# Fitting a minibinder to the basic face of HigB

An arginine projects from a helix near the N terminus of the target, the mRNA interferase HigB from an unclassified Pseudovibrio. It belongs to a basic cluster beside strands that offer a hydrophobic patch, and the starting 63-residue minibinder spanned both surfaces. Nothing was assayed: all structures and effects on binding were computed.

Target sequence: MRVNAKRKLREYGDRIPDAKASLDSWYYEAIHTTWNSQSDIEAKYRHASVLKNGRVVFNIAENRHRLVVSLNYKASIVMIKFIGTQEEYDKINAEDV

Starting binder: SNPFAPFKTEKDVLEPAAFLAELRADILADAGLDLDDDERRLNRELLRYIPEFPEYARAFFAQ

Folding the sequences together gives this model.
């Protein structure tokens, strides 16, 4: 996949060092894998939540952080929509960020 | 071919035009920021599919 708006991951990892290594690992996996459907994500990320309209929520650093992305499988593009703590995630609507 | 070409609507999949609209907004927000070479290159590539984009912002992604 190609990852758009990865600046959001860099800025969050610089501010919240606890997330940095796990975000780097997620990013490395994403750019070295092609996901053709939600099933490919569910097979590798069993705790990921697949939402409507191509959105997926990943758990980062043992569920301490939540990463929301918007996917286009045909284009192989992952768009970073939100990265935050579990507390911050509880205050947003993942379908609207 | 164009990976953003219209297709039959499927549930749980964002329409290509709606995805491009979100992408346009994110690329526009990156304009003038300190991006790495990979980020700039990807934005420049994706702008090929976004014909109505501010010219001043396109300049940030040109080399």

That arginine, the target's Arg7, paired with the binder's Asp30 and lay against its Leu33, Leu35 and Glu39. The binder's first helix brought Phe19 and Leu23 to the patch around target Ile77 and Met79.

## 1. D26E

D26E, in the binder's first helix, ranked better than the start and became the running best. Glutamate kept the aspartate's salt bridges to target Lys8 and Lys81 and also rested on Met79, so the extra methylene probably added packing without sacrificing charge pairing. Binder Glu22 and Asn43 gained hydrogen bonds to target Ser70 and Asn4, respectively.

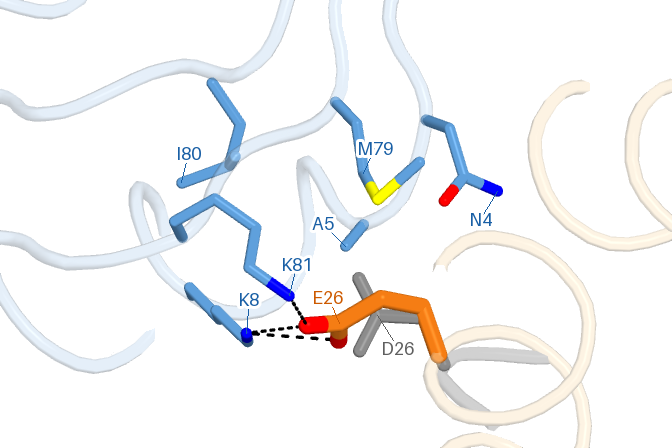
D26E near target Lys8, Met79 and Lys81, with the old side chain gray, the new one orange and target residues blue. Only one of the repeated predictions is pictured each time, with dashes for its possible hydrogen bonds; a bond that most other predictions lack is treated as absent in the text.

## 2. L35E and E39D

L35E in the connecting loop and E39D in the second helix were together predicted to be very damaging. Leu35 had leaned on target Arg7, whereas Glu35 only grazed Arg10. Asp39 still hydrogen-bonded to the target backbone but lacked the salt bridge to Arg10, perhaps for want of reach. Either loss could have mattered.

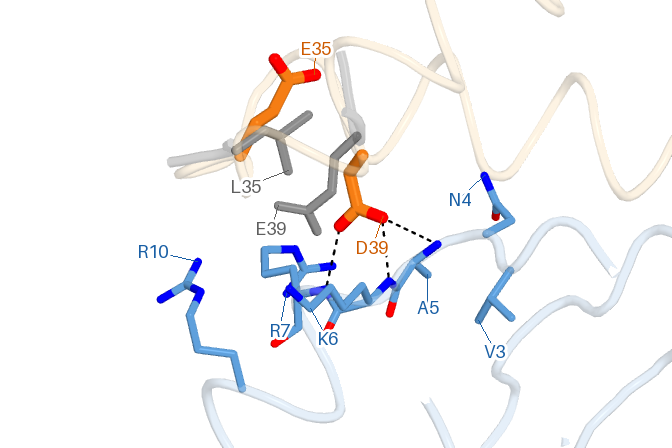
L35E and E39D beside target Lys6, Arg7 and Arg10.

## 3. D12N and L33K

Pairing D12N in the first helix with L33K in the loop was predicted to be advantageous, and both were kept. Asn12 preserved a backbone hydrogen bond with target Gly54 and added a hydrogen bond to Gln38. Lys33 lay against target Arg7 as leucine had, despite the like charges. The new bond may have outweighed that repulsion, though neither edit was tried alone.

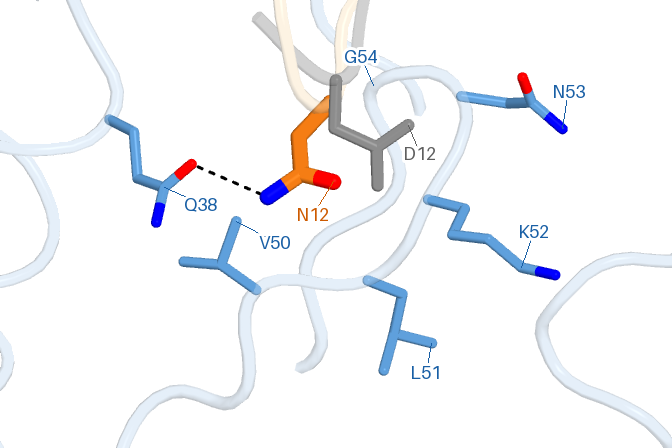
D12N with target Gln38, Asn53 and Gly54.

## 4. L20A and P54A

L20A and P54A, one in each helix, ranked far worse than the running best. Neither position consistently touched the target before or after, yet binder Leu42 left target Asn4 and binder Glu45 lost its salt bridge to target Arg2. The binder's own packing may have been disturbed.

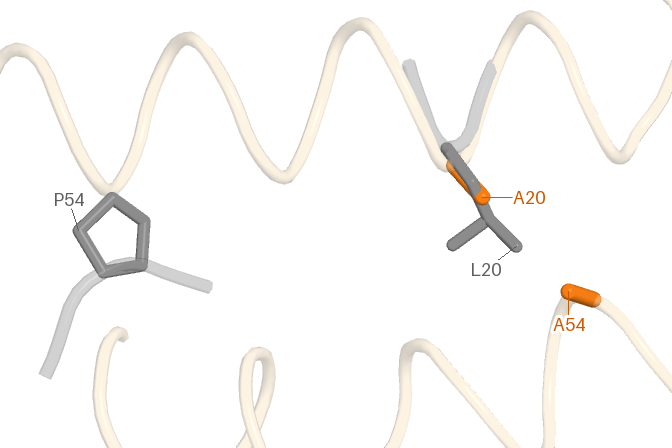
L20A and P54A, with no target residue near enough to draw.

## 5. P16L, P51A and A57K

This variant combined P16L in the first helix with P51A and A57K in the second, and ranked worse. Unlike proline, Leu16 reached target Lys74; the other edited positions stayed off the interface. Binder Asn12 and Leu14 released target Gln38, Asn53 and Gly54, which gains elsewhere, including binder Leu23 against target Ile77, apparently did not offset.

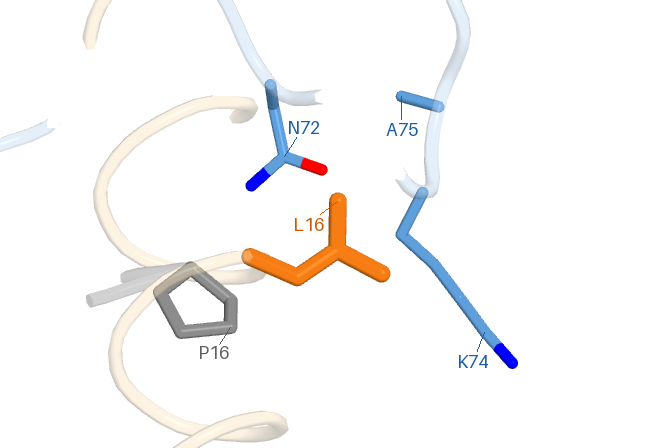
P16L beside target Asn72, Lys74 and Ala75.

## 6. P16L

On its own, P16L ranked far worse than the running best. Leucine merely brushed target Asn72 and Ala75, and the same contacts of binder Asn12 and Leu14 disappeared. Proline restricts the backbone, so replacing it may have shifted this end of the helix for little return.

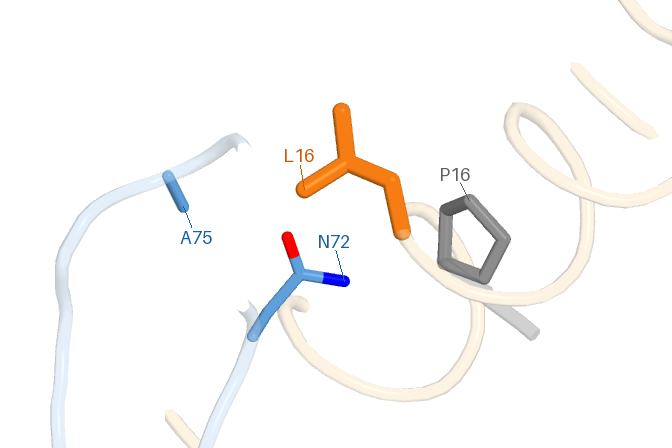
P16L with target Asn72 and Ala75.

## 7. P16L and D36P

With the loop edit D36P, P16L was predicted to be damaging. Leu16 again made only glancing contact, and binder Asn12 and Leu14 again let go. Pro36 lay against target Arg10, but without a carboxylate it could not keep the aspartate's salt bridge to target Lys6.

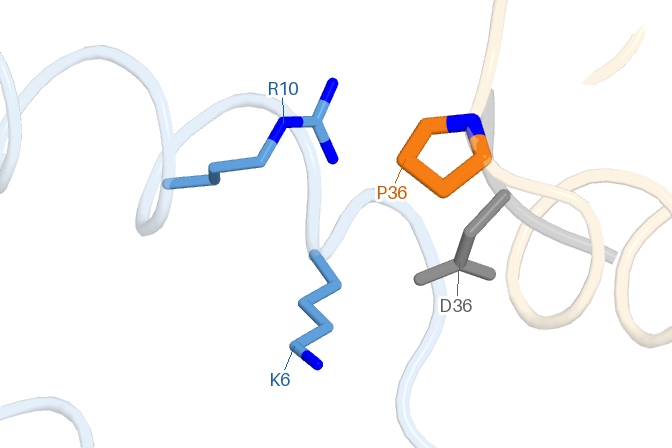
D36P near target Lys6 and Arg10.

## 8. E10K, P16L and L28E

E10K, P16L and L28E, all in the first helix, ranked better and were carried forward. Positions 10 and 28 made no lasting target contact in either form, and Leu16 just skimmed target Asn72 and Ala75. The contacts around target Gly54 vanished again, but now binder Phe7 settled against target Lys74 and Ala75, and binder Asn12 against Lys74. The charge edits may have favored this alternative seating of the N terminus, making room for a leucine that had been costly alone.

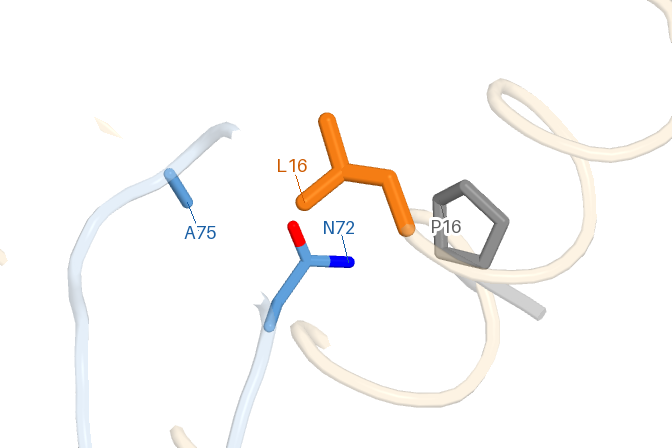
P16L shown against target Asn72 and Ala75.

## 9. E39F

E39F, in the second helix, was predicted to be severely damaging. Glutamate had lain along target Lys6 and Arg7, hydrogen-bonded to the Arg7 backbone and paired with Arg10. Phenylalanine, incapable of either polar interaction, sat against target Asn4 and Ala5 instead, and binder Asp36 also lost its bridge to Arg10. Taken with the earlier aspartate variant, this suggested that both charge and length mattered here.

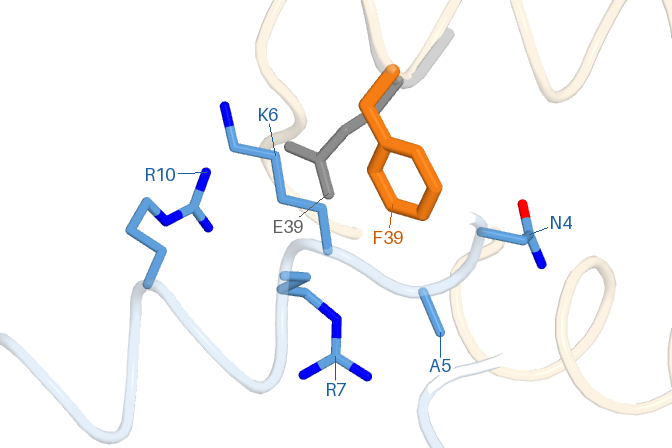
E39F among target Asn4, Ala5, Lys6, Arg7 and Arg10.

## 10. F7I and L16M

F7I in the N-terminal loop, together with L16M, ranked far worse. Ile7 held target Lys74 but lost the ring's contact with Ala75, and binder Asn12 came off Lys74. Met16 engaged target Asn72, Lys74 and Ala75 more fully than leucine had. That packing may have been a poor substitute for the aromatic ring, although the two edits could not be separated.

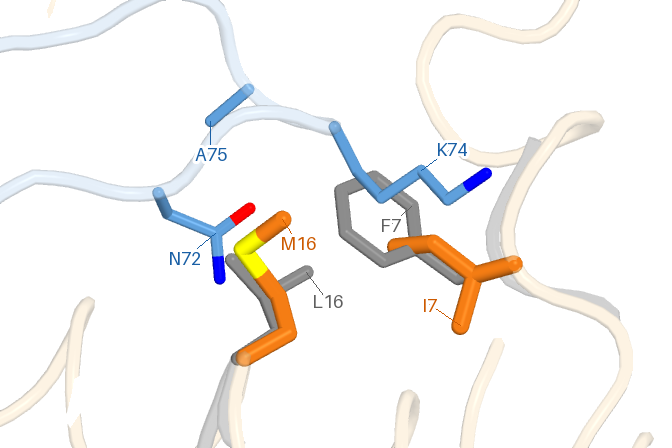
F7I and L16M beside target Asn72, Lys74 and Ala75.

## 11. F19H

The first-helix edit F19H was predicted to be highly damaging. Histidine retained phenylalanine's contacts with target Leu71, Asn72, Ile77 and Met79, adding Ser70 and a hydrogen bond to the Ile77 backbone. Binder Glu22, however, lost its salt bridge to target Lys81. Burying a polar ring on this largely hydrophobic patch probably cost more than the hydrogen bond returned.

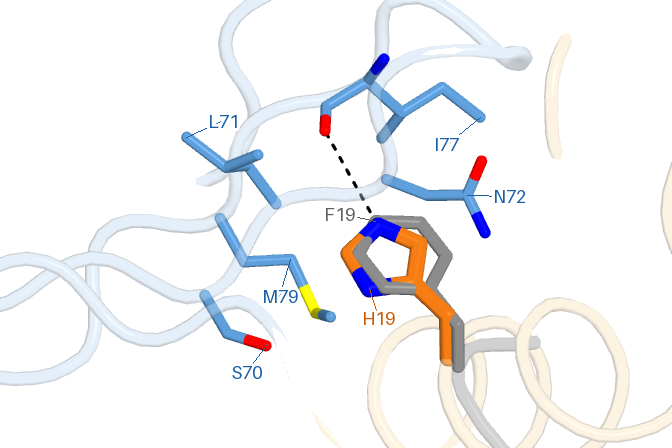
F19H with target Ser70, Leu71, Asn72, Ile77 and Met79.

## 12. A25R and A57K

A25R and A57K, one per helix, ranked far worse. Neither the alanines nor their replacements held on to the target. Binder Glu55 gained a salt bridge to target Lys74, while binder Phe7 and Asn12 lost their packing in that region. Added positive charge might suit a basic target poorly, but no direct contact explained the result.

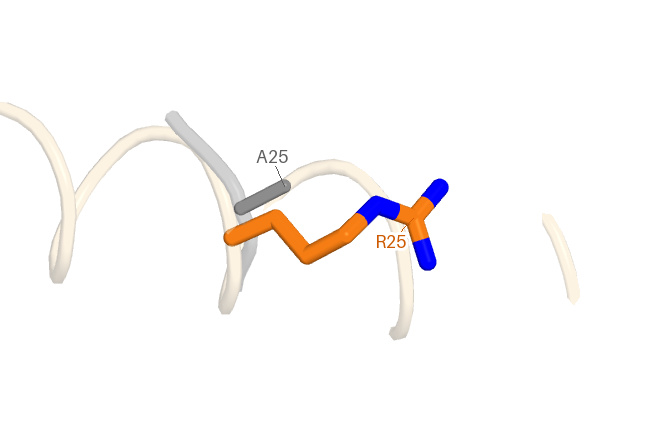
A25R, with no target residue within drawing range.

## 13. K11E, D36P and Y56F

The helix edits K11E and Y56F, combined with D36P, were predicted to be very damaging. Only position 36 met the target, trading salt bridges to Lys6 and Arg10 for simple contact with Arg10. Binder Asp34 lost its backbone hydrogen bond to that arginine, and binder Glu39 its packing against target Arg7. Proline may have distorted the loop, though the other edits could have contributed.

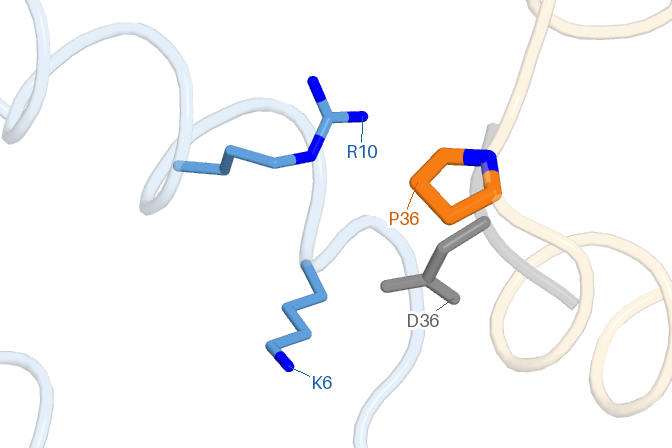
D36P alongside target Lys6 and Arg10.

## 14. L23W and L42T

Replacing a leucine in each helix, through L23W and L42T, gave a variant that ranked far worse. Leu23 had fitted among target Asn4, Ile77 and Met79; tryptophan touched only Met79, perhaps because it was too bulky. The smaller, polar Thr42 met target Asn4 instead of Arg2. Either edit could have been responsible.

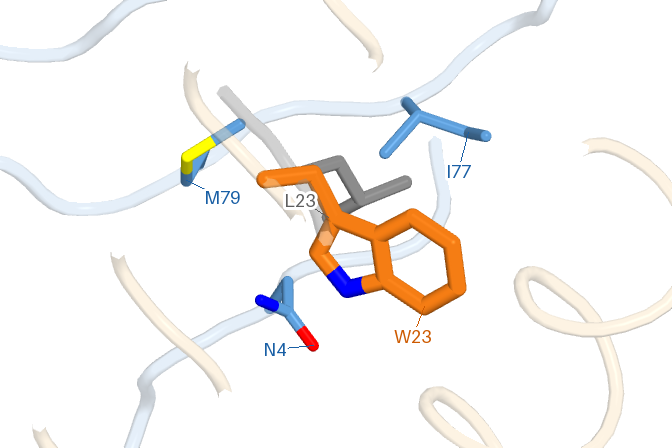
L23W near target Asn4, Ile77 and Met79.

## 15. P51A and A57K

P51A and A57K, both in the second helix, ranked better and joined the running best. Neither position engaged the target before or after, but binder Leu46 now reached target Asn4 and Ile77, and binder Tyr49 reached Ile77 too. Removing a proline may have regularized the helix, though Lys57 could share the credit. The pair had ranked worse when introduced with P16L in variant 5, so context seemed to matter.

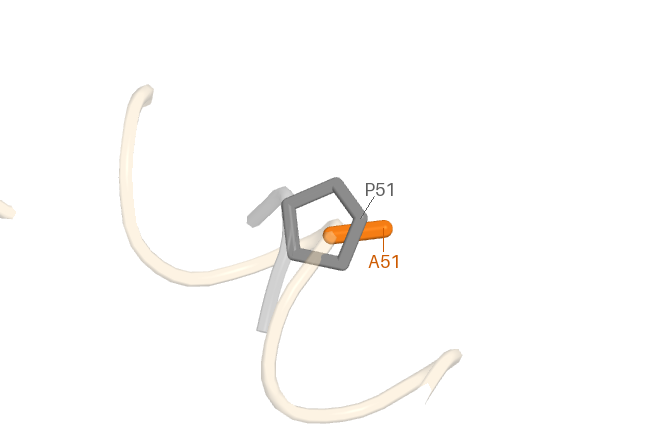
P51A, with no target residue close enough to appear.

## 16. F7T and Y49F

F7T in the N-terminal loop, with Y49F in the second helix, was predicted to be damaging. Phe7 had covered target Asn72, Lys74 and Ala75, whereas threonine found no stable partner. Phe49 kept tyrosine's contact with target Ile77 and added Ala75, apparently too little to compensate.

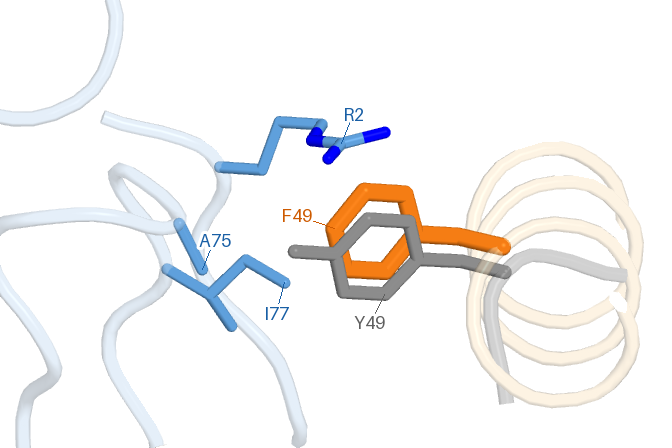
Y49F with target Arg2, Ala75 and Ile77.

## What HigB wants from a binder

Variant 15 was the overall best, carrying E10K, D12N, P16L, D26E, L28E, L33K, P51A and A57K. It ranked far better than the start, with a confidently predicted interface.

Final binder: SNPFAPFKTKKNVLELAAFLAELRAEIEADAGKDLDDDERRLNRELLRYIAEFPEYKRAFFAQ

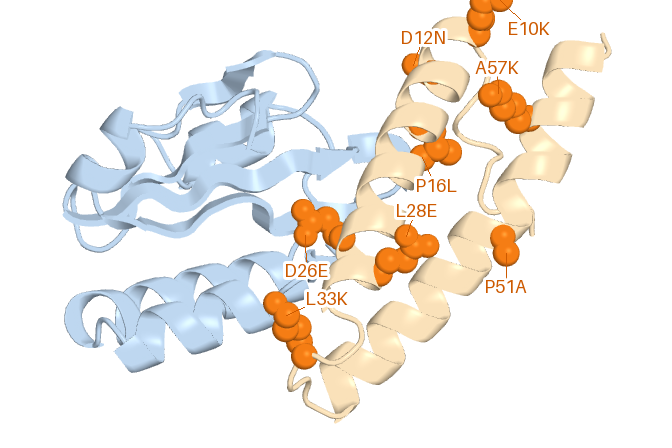
The final complex, with the target pale blue, the binder pale orange and side chains that differ from the start as orange spheres.

The predictions favored acidic side chains facing the target's basic residues: binder Glu22 opposite target Arg55 and Lys81, Glu26 opposite Lys8 and Lys81, Asp30 opposite Arg7, and Asp36 and Glu39 opposite the stretch from Lys6 to Arg10. Single edits supported glutamate at positions 26 and 39.

They also favored nonpolar packing, with binder Phe19 and Leu23 on target Ile77 and Met79, flanked by binder Leu46 and Tyr49. Combined edits pointed less firmly to an aromatic ring at binder position 7 and leucines at 23, 35 and 42.

The choices to avoid, by these predictions, were histidine at binder position 19, an aromatic ring at 39 and probably proline at 36. Edits away from the interface moved the ranking in both directions, and were best judged in the context of the whole binder.